Interviewer: Which surface of the target does the binder cover? The target is a bacterial ATPase, possibly just one domain of it, with this sequence: MEKIYIIGDIHTVSVFRLSGVEGVVSTADNALSKLEEIIVKRDAGIVLMTNDLAADLQARIREINLSMPSPVVIEIPAIDDTGGFRKSAMNYISEALGISL
The binder is a nanobody, and the starting design reads: QVQLQESGGGLVQAGGSLRLSCAASGSTSNIVISGWYRQAPGKLRELVAAIRSAGSTSYADSVKGRFTISRDNAKNTVYLQMNSLKAEDTAVYYCNARVRVGAGLEPYWGQGTQVTVSS

Designer: It covers a mostly oily patch. On the target, I4, I46, V72 and I74 lie in strands, L97 ends a helix, and I99 and L101 sit in the tail. Charged E2 and R62 lie nearer the edges. In the starting design, the binder's V32 and I33 (CDR1) and R52 (CDR2) lean on the oily part, while R98, R100 and L105 (CDR3) reach the strand with E2 and I4. In the framework, Y37 and W109 pack on the target's P69, and D61 pairs with its R62. Numbers simply count along each chain. Everything here, structures and outcomes alike, is computed, and nothing has been measured.

Interviewer: Take S56R first, in CDR2. How does it look for binding?

Designer: Promising: binding is predicted to improve, so R56 joins the running best. The contacts don't say why. S56 has no steady partner on the target, and neither does R56 in this mutant. The replacement swaps a small polar side chain for a long, positively charged one, but any benefit from that is not visible here.

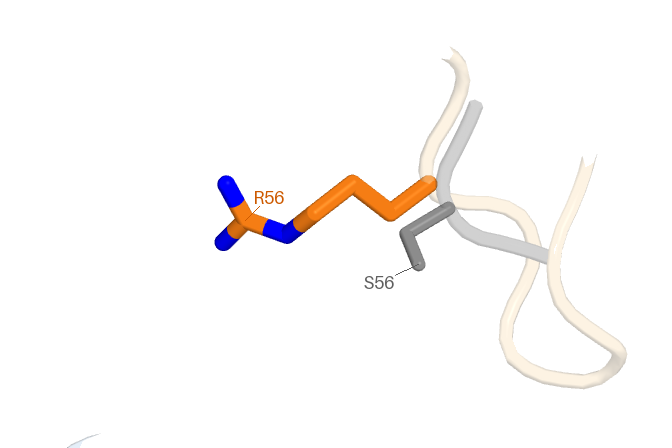
Close-up of S56R, with the old side chain in gray and the new one in orange; no target residue is close enough to be drawn. Each close-up shows one of several predicted models, with close polar atoms joined by dashes; the discussion ignores those that don't recur across predictions.

Interviewer: Next, a double mutant: I33V in CDR1 with R100G in CDR3. Is it something I'd regret ordering, binding-wise?

Designer: Very probably; predicted binding gets much worse, and the running best stays as it is. Before the change, I33 packs on the target's V72, while R100 packs on I4 and I99 and its side chain hydrogen-bonds to the backbone of S19. Afterwards the model can't settle the binder on the target, so there are no new contacts to trust. Glycine has no side chain to replace what R100 does, which may matter, but the two replacements can't be separated.

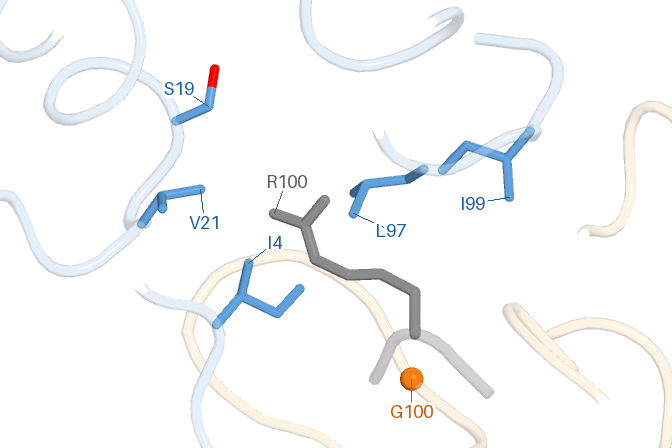
Close-up of R100G, with the target's I4, S19, V21, L97 and I99 drawn.

Interviewer: R100L keeps some bulk at that position. Rate it as positive, negative, or null for affinity.

Designer: Negative, most likely, so R100 stays. L100 still packs on the target's I99 and now touches L101, and the binder's A103 picks up V21. Against that, the contact with I4 and the hydrogen bond to S19's backbone go, and R98 no longer packs on G45. Leucine suits oily neighbors but can't form that side-chain hydrogen bond, which may be part of the cost.

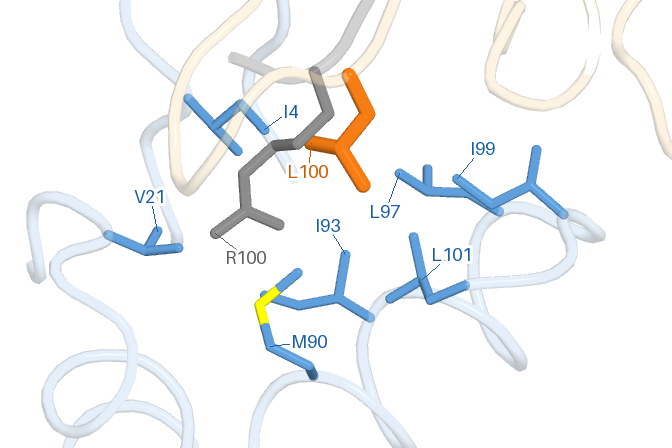
Close-up of R100L, with the target's I4, V21, M90, I93, L97, I99 and L101 drawn.

Interviewer: Two positions back in CDR3, what is the expected affinity change for the R98L mutant?

Designer: A large decrease, so R98 is kept. In the running best, R98 forms a salt bridge with the target's E2, hydrogen-bonds to the backbones of G45 and P69, and packs on G45. With L98, no binding pose is predicted reliably. Leucine carries no charge and offers no hydrogen bonds, so it probably leaves E2 and those backbones unanswered.

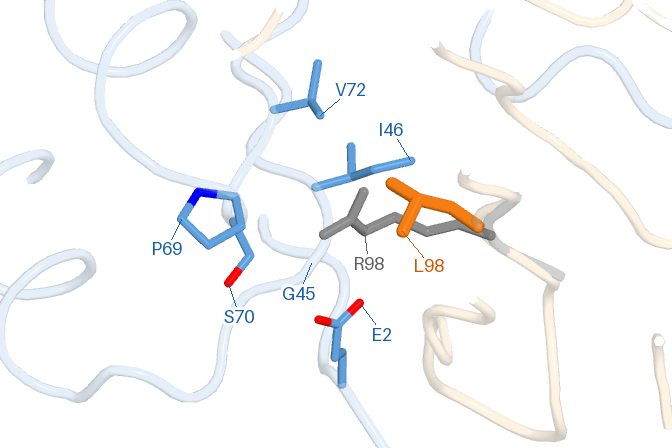
Close-up of R98L, laid onto the earlier design's pose, with the target's E2, G45, I46, P69, S70 and V72 drawn.

Interviewer: Back to position 100, with a negative charge this time. What is the expected binding outcome of R100D relative to the running best?

Designer: Likely far weaker than the running best, which doesn't change. The R100 contacts with I4, I99 and the S19 backbone are the ones at stake, and the mutant's placement is too uncertain to show what D100 does instead. Aspartate is shorter and reverses the charge, and it is a poor match for oily I4 and I99. That is a plausible reason, not a demonstrated one.

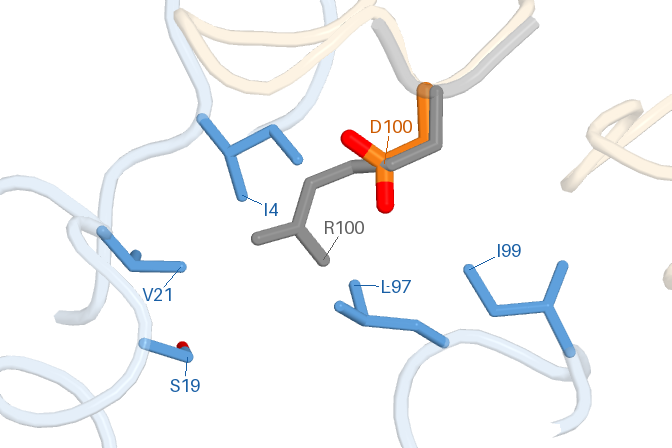
Close-up of R100D, laid onto the earlier design's pose, with the target's I4, S19, V21, L97 and I99 drawn.

Interviewer: Judge the R100T mutant, then: does binding to the target drop?

Designer: Yes, it is predicted to drop a long way, and R100 remains. Threonine is uncharged but small. It probably can't cover the oily I4 and I99 as the longer arginine does, even though its hydroxyl could in principle hydrogen-bond. The prediction gives no dependable contacts for T100, so that stays an inference.

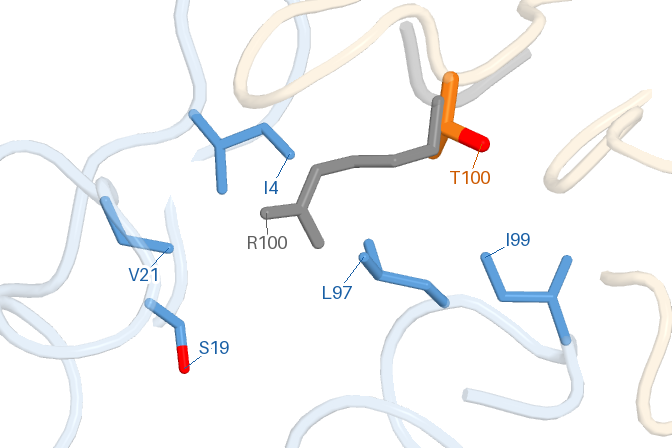
Close-up of R100T, with the target's I4, S19, V21, L97 and I99 drawn.

Interviewer: R100H brings a ring to the same place. How does it look for binding?

Designer: Poor; binding is predicted to deteriorate badly, and the replacement is dropped. R100 packs on I4 and I99 and holds the S19 backbone, whereas H100 has no well-defined position against the target. Histidine is aromatic, but its ring is small and polar, so it may be a weak partner for this oily spot.

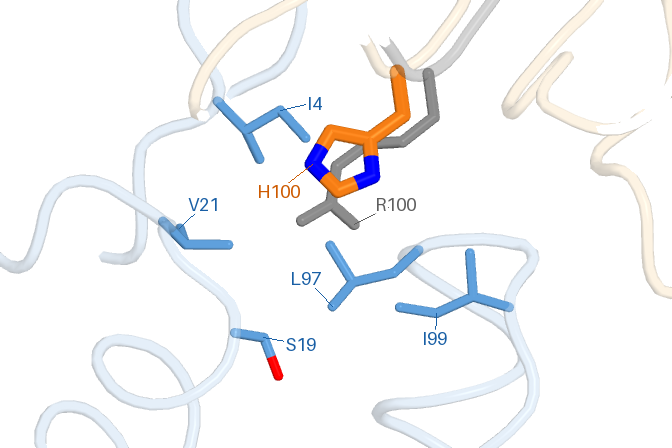
Close-up of R100H, with the target's I4, S19, V21, L97 and I99 drawn.

Interviewer: Another double mutant, all in CDR3: R98Q with E106G. Would I regret ordering it, binding-wise?

Designer: Very probably; the model expects much worse binding, and neither replacement is carried forward. R98 has its salt bridge to E2 and its backbone hydrogen bonds to lose, while E106 only grazes the target's M1. Glutamine is polar but uncharged, so it can't keep the salt bridge. R98L alone also fails badly in the predictions, which makes position 98 a likely contributor, but the share due to E106G is unknown.

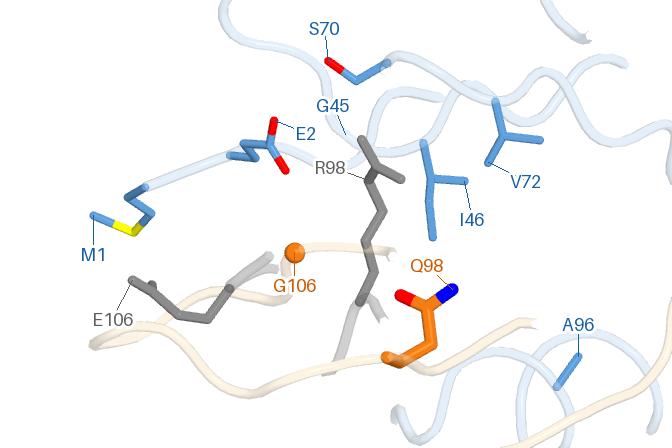
Close-up of R98Q and E106G, with the target's M1, E2, G45, I46, S70, V72 and A96 drawn.

Interviewer: R100E is longer than the aspartate mutant. Rate it as positive, negative, or null for affinity.

Designer: Strongly negative, most likely, so R100 stays. As with D100, the model finds no trustworthy placement, and the R100 contacts with I4, I99 and S19 have no visible replacement. The extra length over aspartate doesn't rescue the mutant, which suggests that a negative charge is unwelcome beside these oily residues.

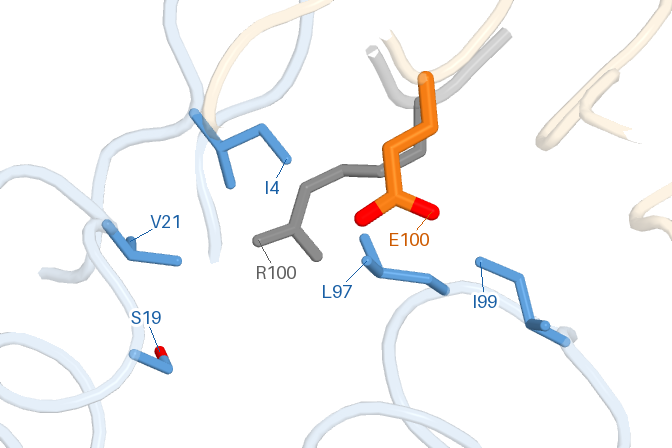
Close-up of R100E, with the target's I4, S19, V21, L97 and I99 drawn.

Interviewer: Now I33L in CDR1 together with R52L in CDR2. What is the expected affinity change?

Designer: A large increase, and both replacements enter the running best. I33 packs on the target's V72; L33 reaches I46, V72 and I74. R52 packs on I74; L52 packs on I74 and L97. Nearby, L47 gains V72, and S53 and A54 gain backbone-to-backbone hydrogen bonds with L97. S53's side-chain bond to the G98 backbone and A103's contact with G20 are lost. Uncharged, oily leucine probably suits this patch better than arginine at position 52, but the pair was changed together, so neither replacement earns the credit alone.

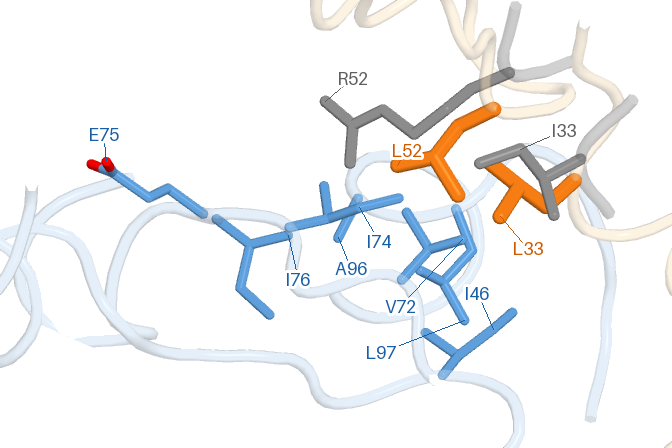
Close-up of R52L and I33L, with the target's I46, V72, I74, E75, I76, A96 and L97 drawn.

Interviewer: With L33 and L52 in place, what is the expected binding outcome of L105R, in CDR3, relative to the running best?

Designer: Likely severely impaired relative to the running best, so L105 stays. L105 packs on the target's E2, I4, G45 and I46, and its backbone hydrogen-bonds with E2's backbone. The mutant has no pose worth reading. Arginine puts a positive charge where an oily side chain sits against I4 and I46, and that is the likely problem; having E2 nearby doesn't make up for it.

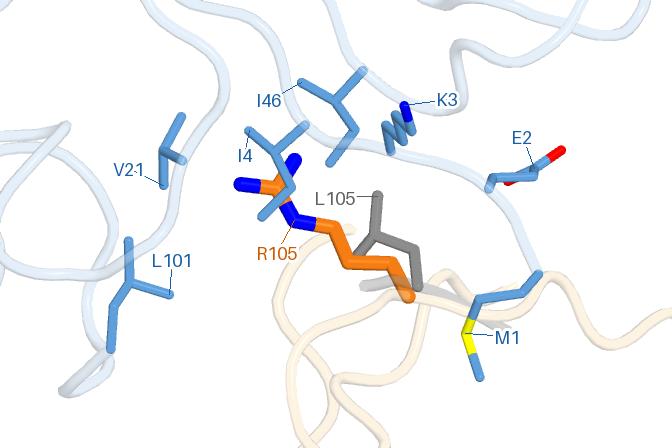
Close-up of L105R, laid onto the earlier design's pose, with the target's M1, E2, K3, I4, V21, I46 and L101 drawn.

Interviewer: Judge the V32L mutant, in CDR1: does binding to the target drop?

Designer: No, it is predicted to hold steady, and with no gain to bank, V32 stays. V32 packs on I46 and I99; L32 keeps both and adds L97. Elsewhere, S53 regains its side-chain bond to the G98 backbone but loses its backbone bond with L97, and L52 lets go of L97. Both side chains are oily, which fits the small difference, and the gains and losses may simply offset each other.

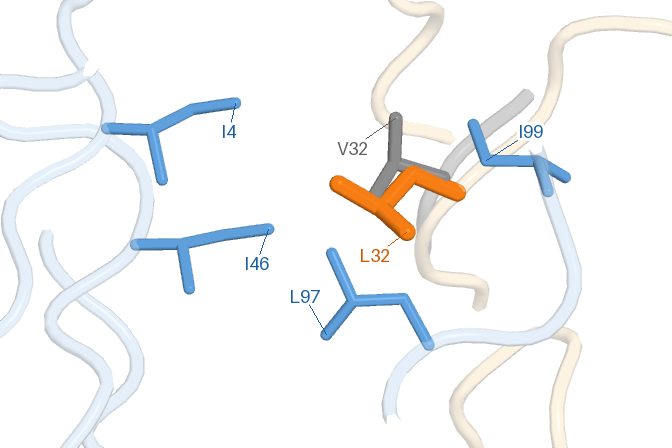
Close-up of V32L, with the target's I4, I46, L97 and I99 drawn.

Interviewer: A54T adds a little size in CDR2. How does it look for binding?

Designer: Poor; binding is predicted to deteriorate sharply, and A54 is kept. A54 packs on the target's L97 and shares a backbone-to-backbone hydrogen bond with it. T54 packs on E95 instead. L52 loses L97 and R98 loses I46, while S53 trades its backbone bond with L97 for side-chain bonds to the backbones of L97 and G98. Threonine is bulkier than alanine, so there may be too little room for it here.

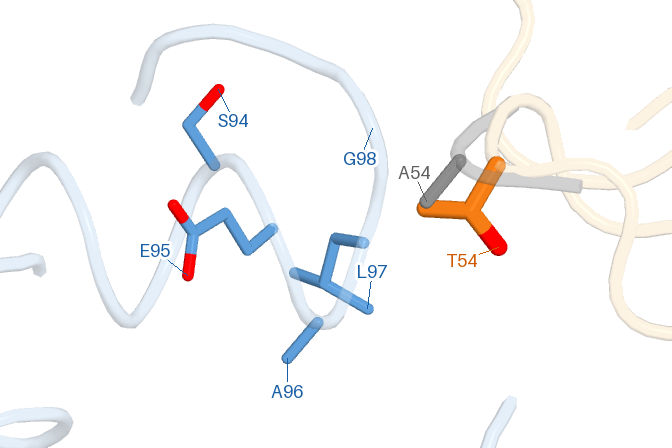
Close-up of A54T, with the target's S94, E95, A96, L97 and G98 drawn.

Interviewer: Position 100 again, on this newer background: is R100W something I'd regret ordering, binding-wise?

Designer: No, it is predicted to improve binding by a wide margin, and W100 joins the running best. By this stage R100 shows only packing on the target's L101. W100 packs on both I4 and L101. Tryptophan's large, mostly oily aromatic side chain probably suits these neighbors better than arginine does. The smaller replacements were tried before L33 and L52 arrived, so the comparison with them is not a clean one.

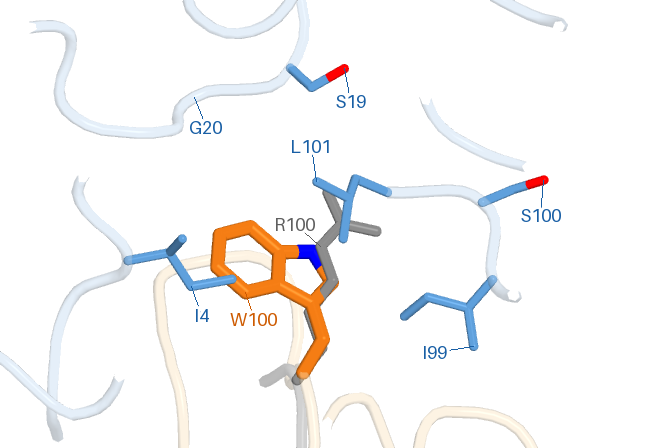
Close-up of R100W, with the target's I4, S19, G20, I99, S100 and L101 drawn.

Interviewer: One more pair: I31L in CDR1 with S58E in CDR2. Rate it as positive, negative, or null for affinity.

Designer: Negative, most likely, so both originals stay. The changed residues keep their own contacts: position 31 brushes I99, and position 58 packs on I74. The losses are nearby, where L47 lets go of V72 and both L52 and A54 let go of L97. V32 gains L97, S53 gains the G98 backbone, and W100 gains V21. A charged glutamate against oily I74 is a possible cost, but the pair doesn't show which replacement does the harm.

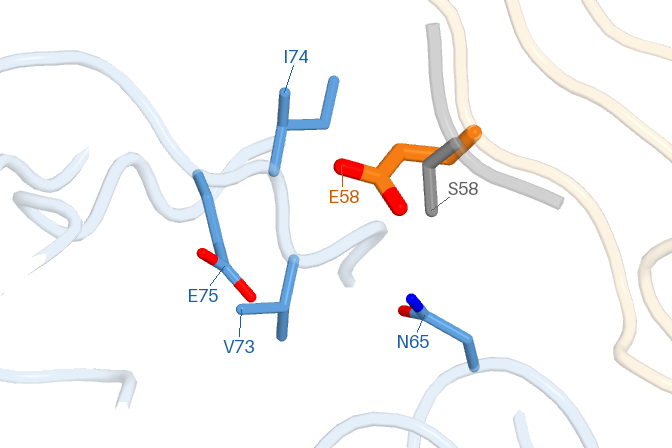
Close-up of S58E, with the target's N65, V73, I74 and E75 drawn.

Interviewer: And I31Y by itself: what is the expected affinity change?

Designer: A decrease, so I31 stays. Y31 brushes I99 just as I31 does, but L52 loses L97 and S53 loses its backbone bond with L97. V32L shows those same two losses with no predicted penalty, though it gains contacts as well, so they don't fully explain this result. Tyrosine's greater bulk and polarity may play a part.

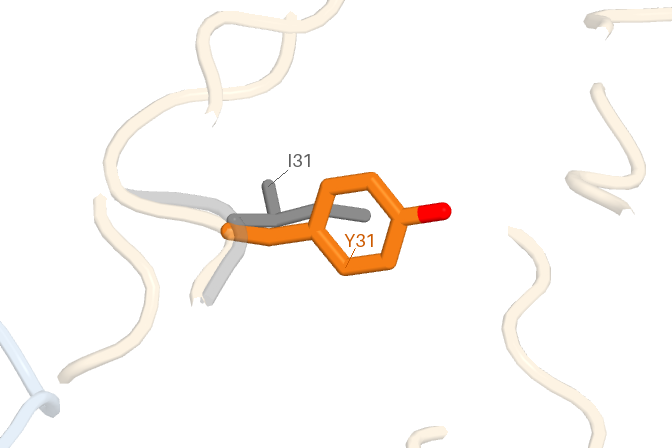
Close-up of I31Y, with no target residue close enough to be drawn.

Interviewer: So which design finishes as the overall best?

Designer: The one carrying S56R, I33L, R52L and R100W, predicted to bind far better than the start. In its final model, R56 does find partners: its side chain hydrogen-bonds to the backbone of E75 and packs on I76 and P77. The full sequence is: QVQLQESGGGLVQAGGSLRLSCAASGSTSNIVLSGWYRQAPGKLRELVAAILSAGRTSYADSVKGRFTISRDNAKNTVYLQMNSLKAEDTAVYYCNARVWVGAGLEPYWGQGTQVTVSS

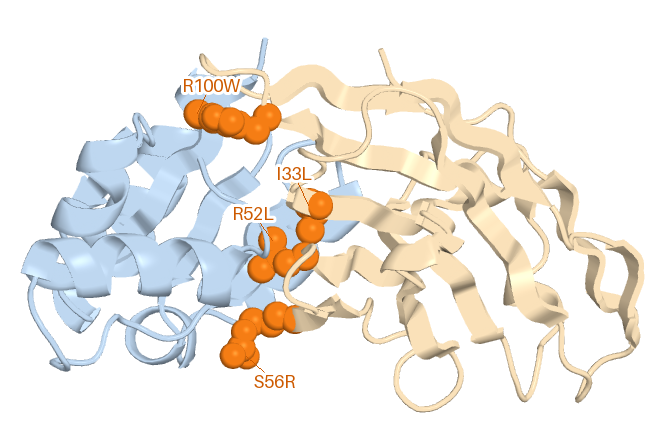
The whole final complex, with the target in pale blue, the binder in pale orange, and the side chains that differ from the start as orange spheres.

Interviewer: What, then, does this target want from a binder?

Designer: The predictions favor oily side chains over the center of the patch. Leucines at 33 and 52 face I46, V72, I74 and L97, though they were only tested together. Position 32 accepts valine or leucine equally. L105 belongs against I4 and I46, and a charge there is predicted to be very costly.

Position 100 favors a large aromatic, tryptophan, against I4 and L101. Arginine is a workable second choice, leucine is weaker, and the small, acidic or histidine replacements do badly, at least on the earlier background.

Position 98 favors arginine, which pairs with E2 and holds the backbones of G45 and P69; leucine loses badly, and glutamine does too, though alongside another change. Position 54 favors small alanine next to L97. Arginine at 56 helps, for reasons the contacts only partly show. Isoleucine at 31 is better left alone than made tyrosine, and glutamate at 58 is doubtful.

The framework contacts, Y37 and W109 on P69 and D61 with R62, persist in the final model but were never varied, so their worth is untested. Above all, the predictions warn against putting charge into the oily center or taking it away from the arginine that faces E2.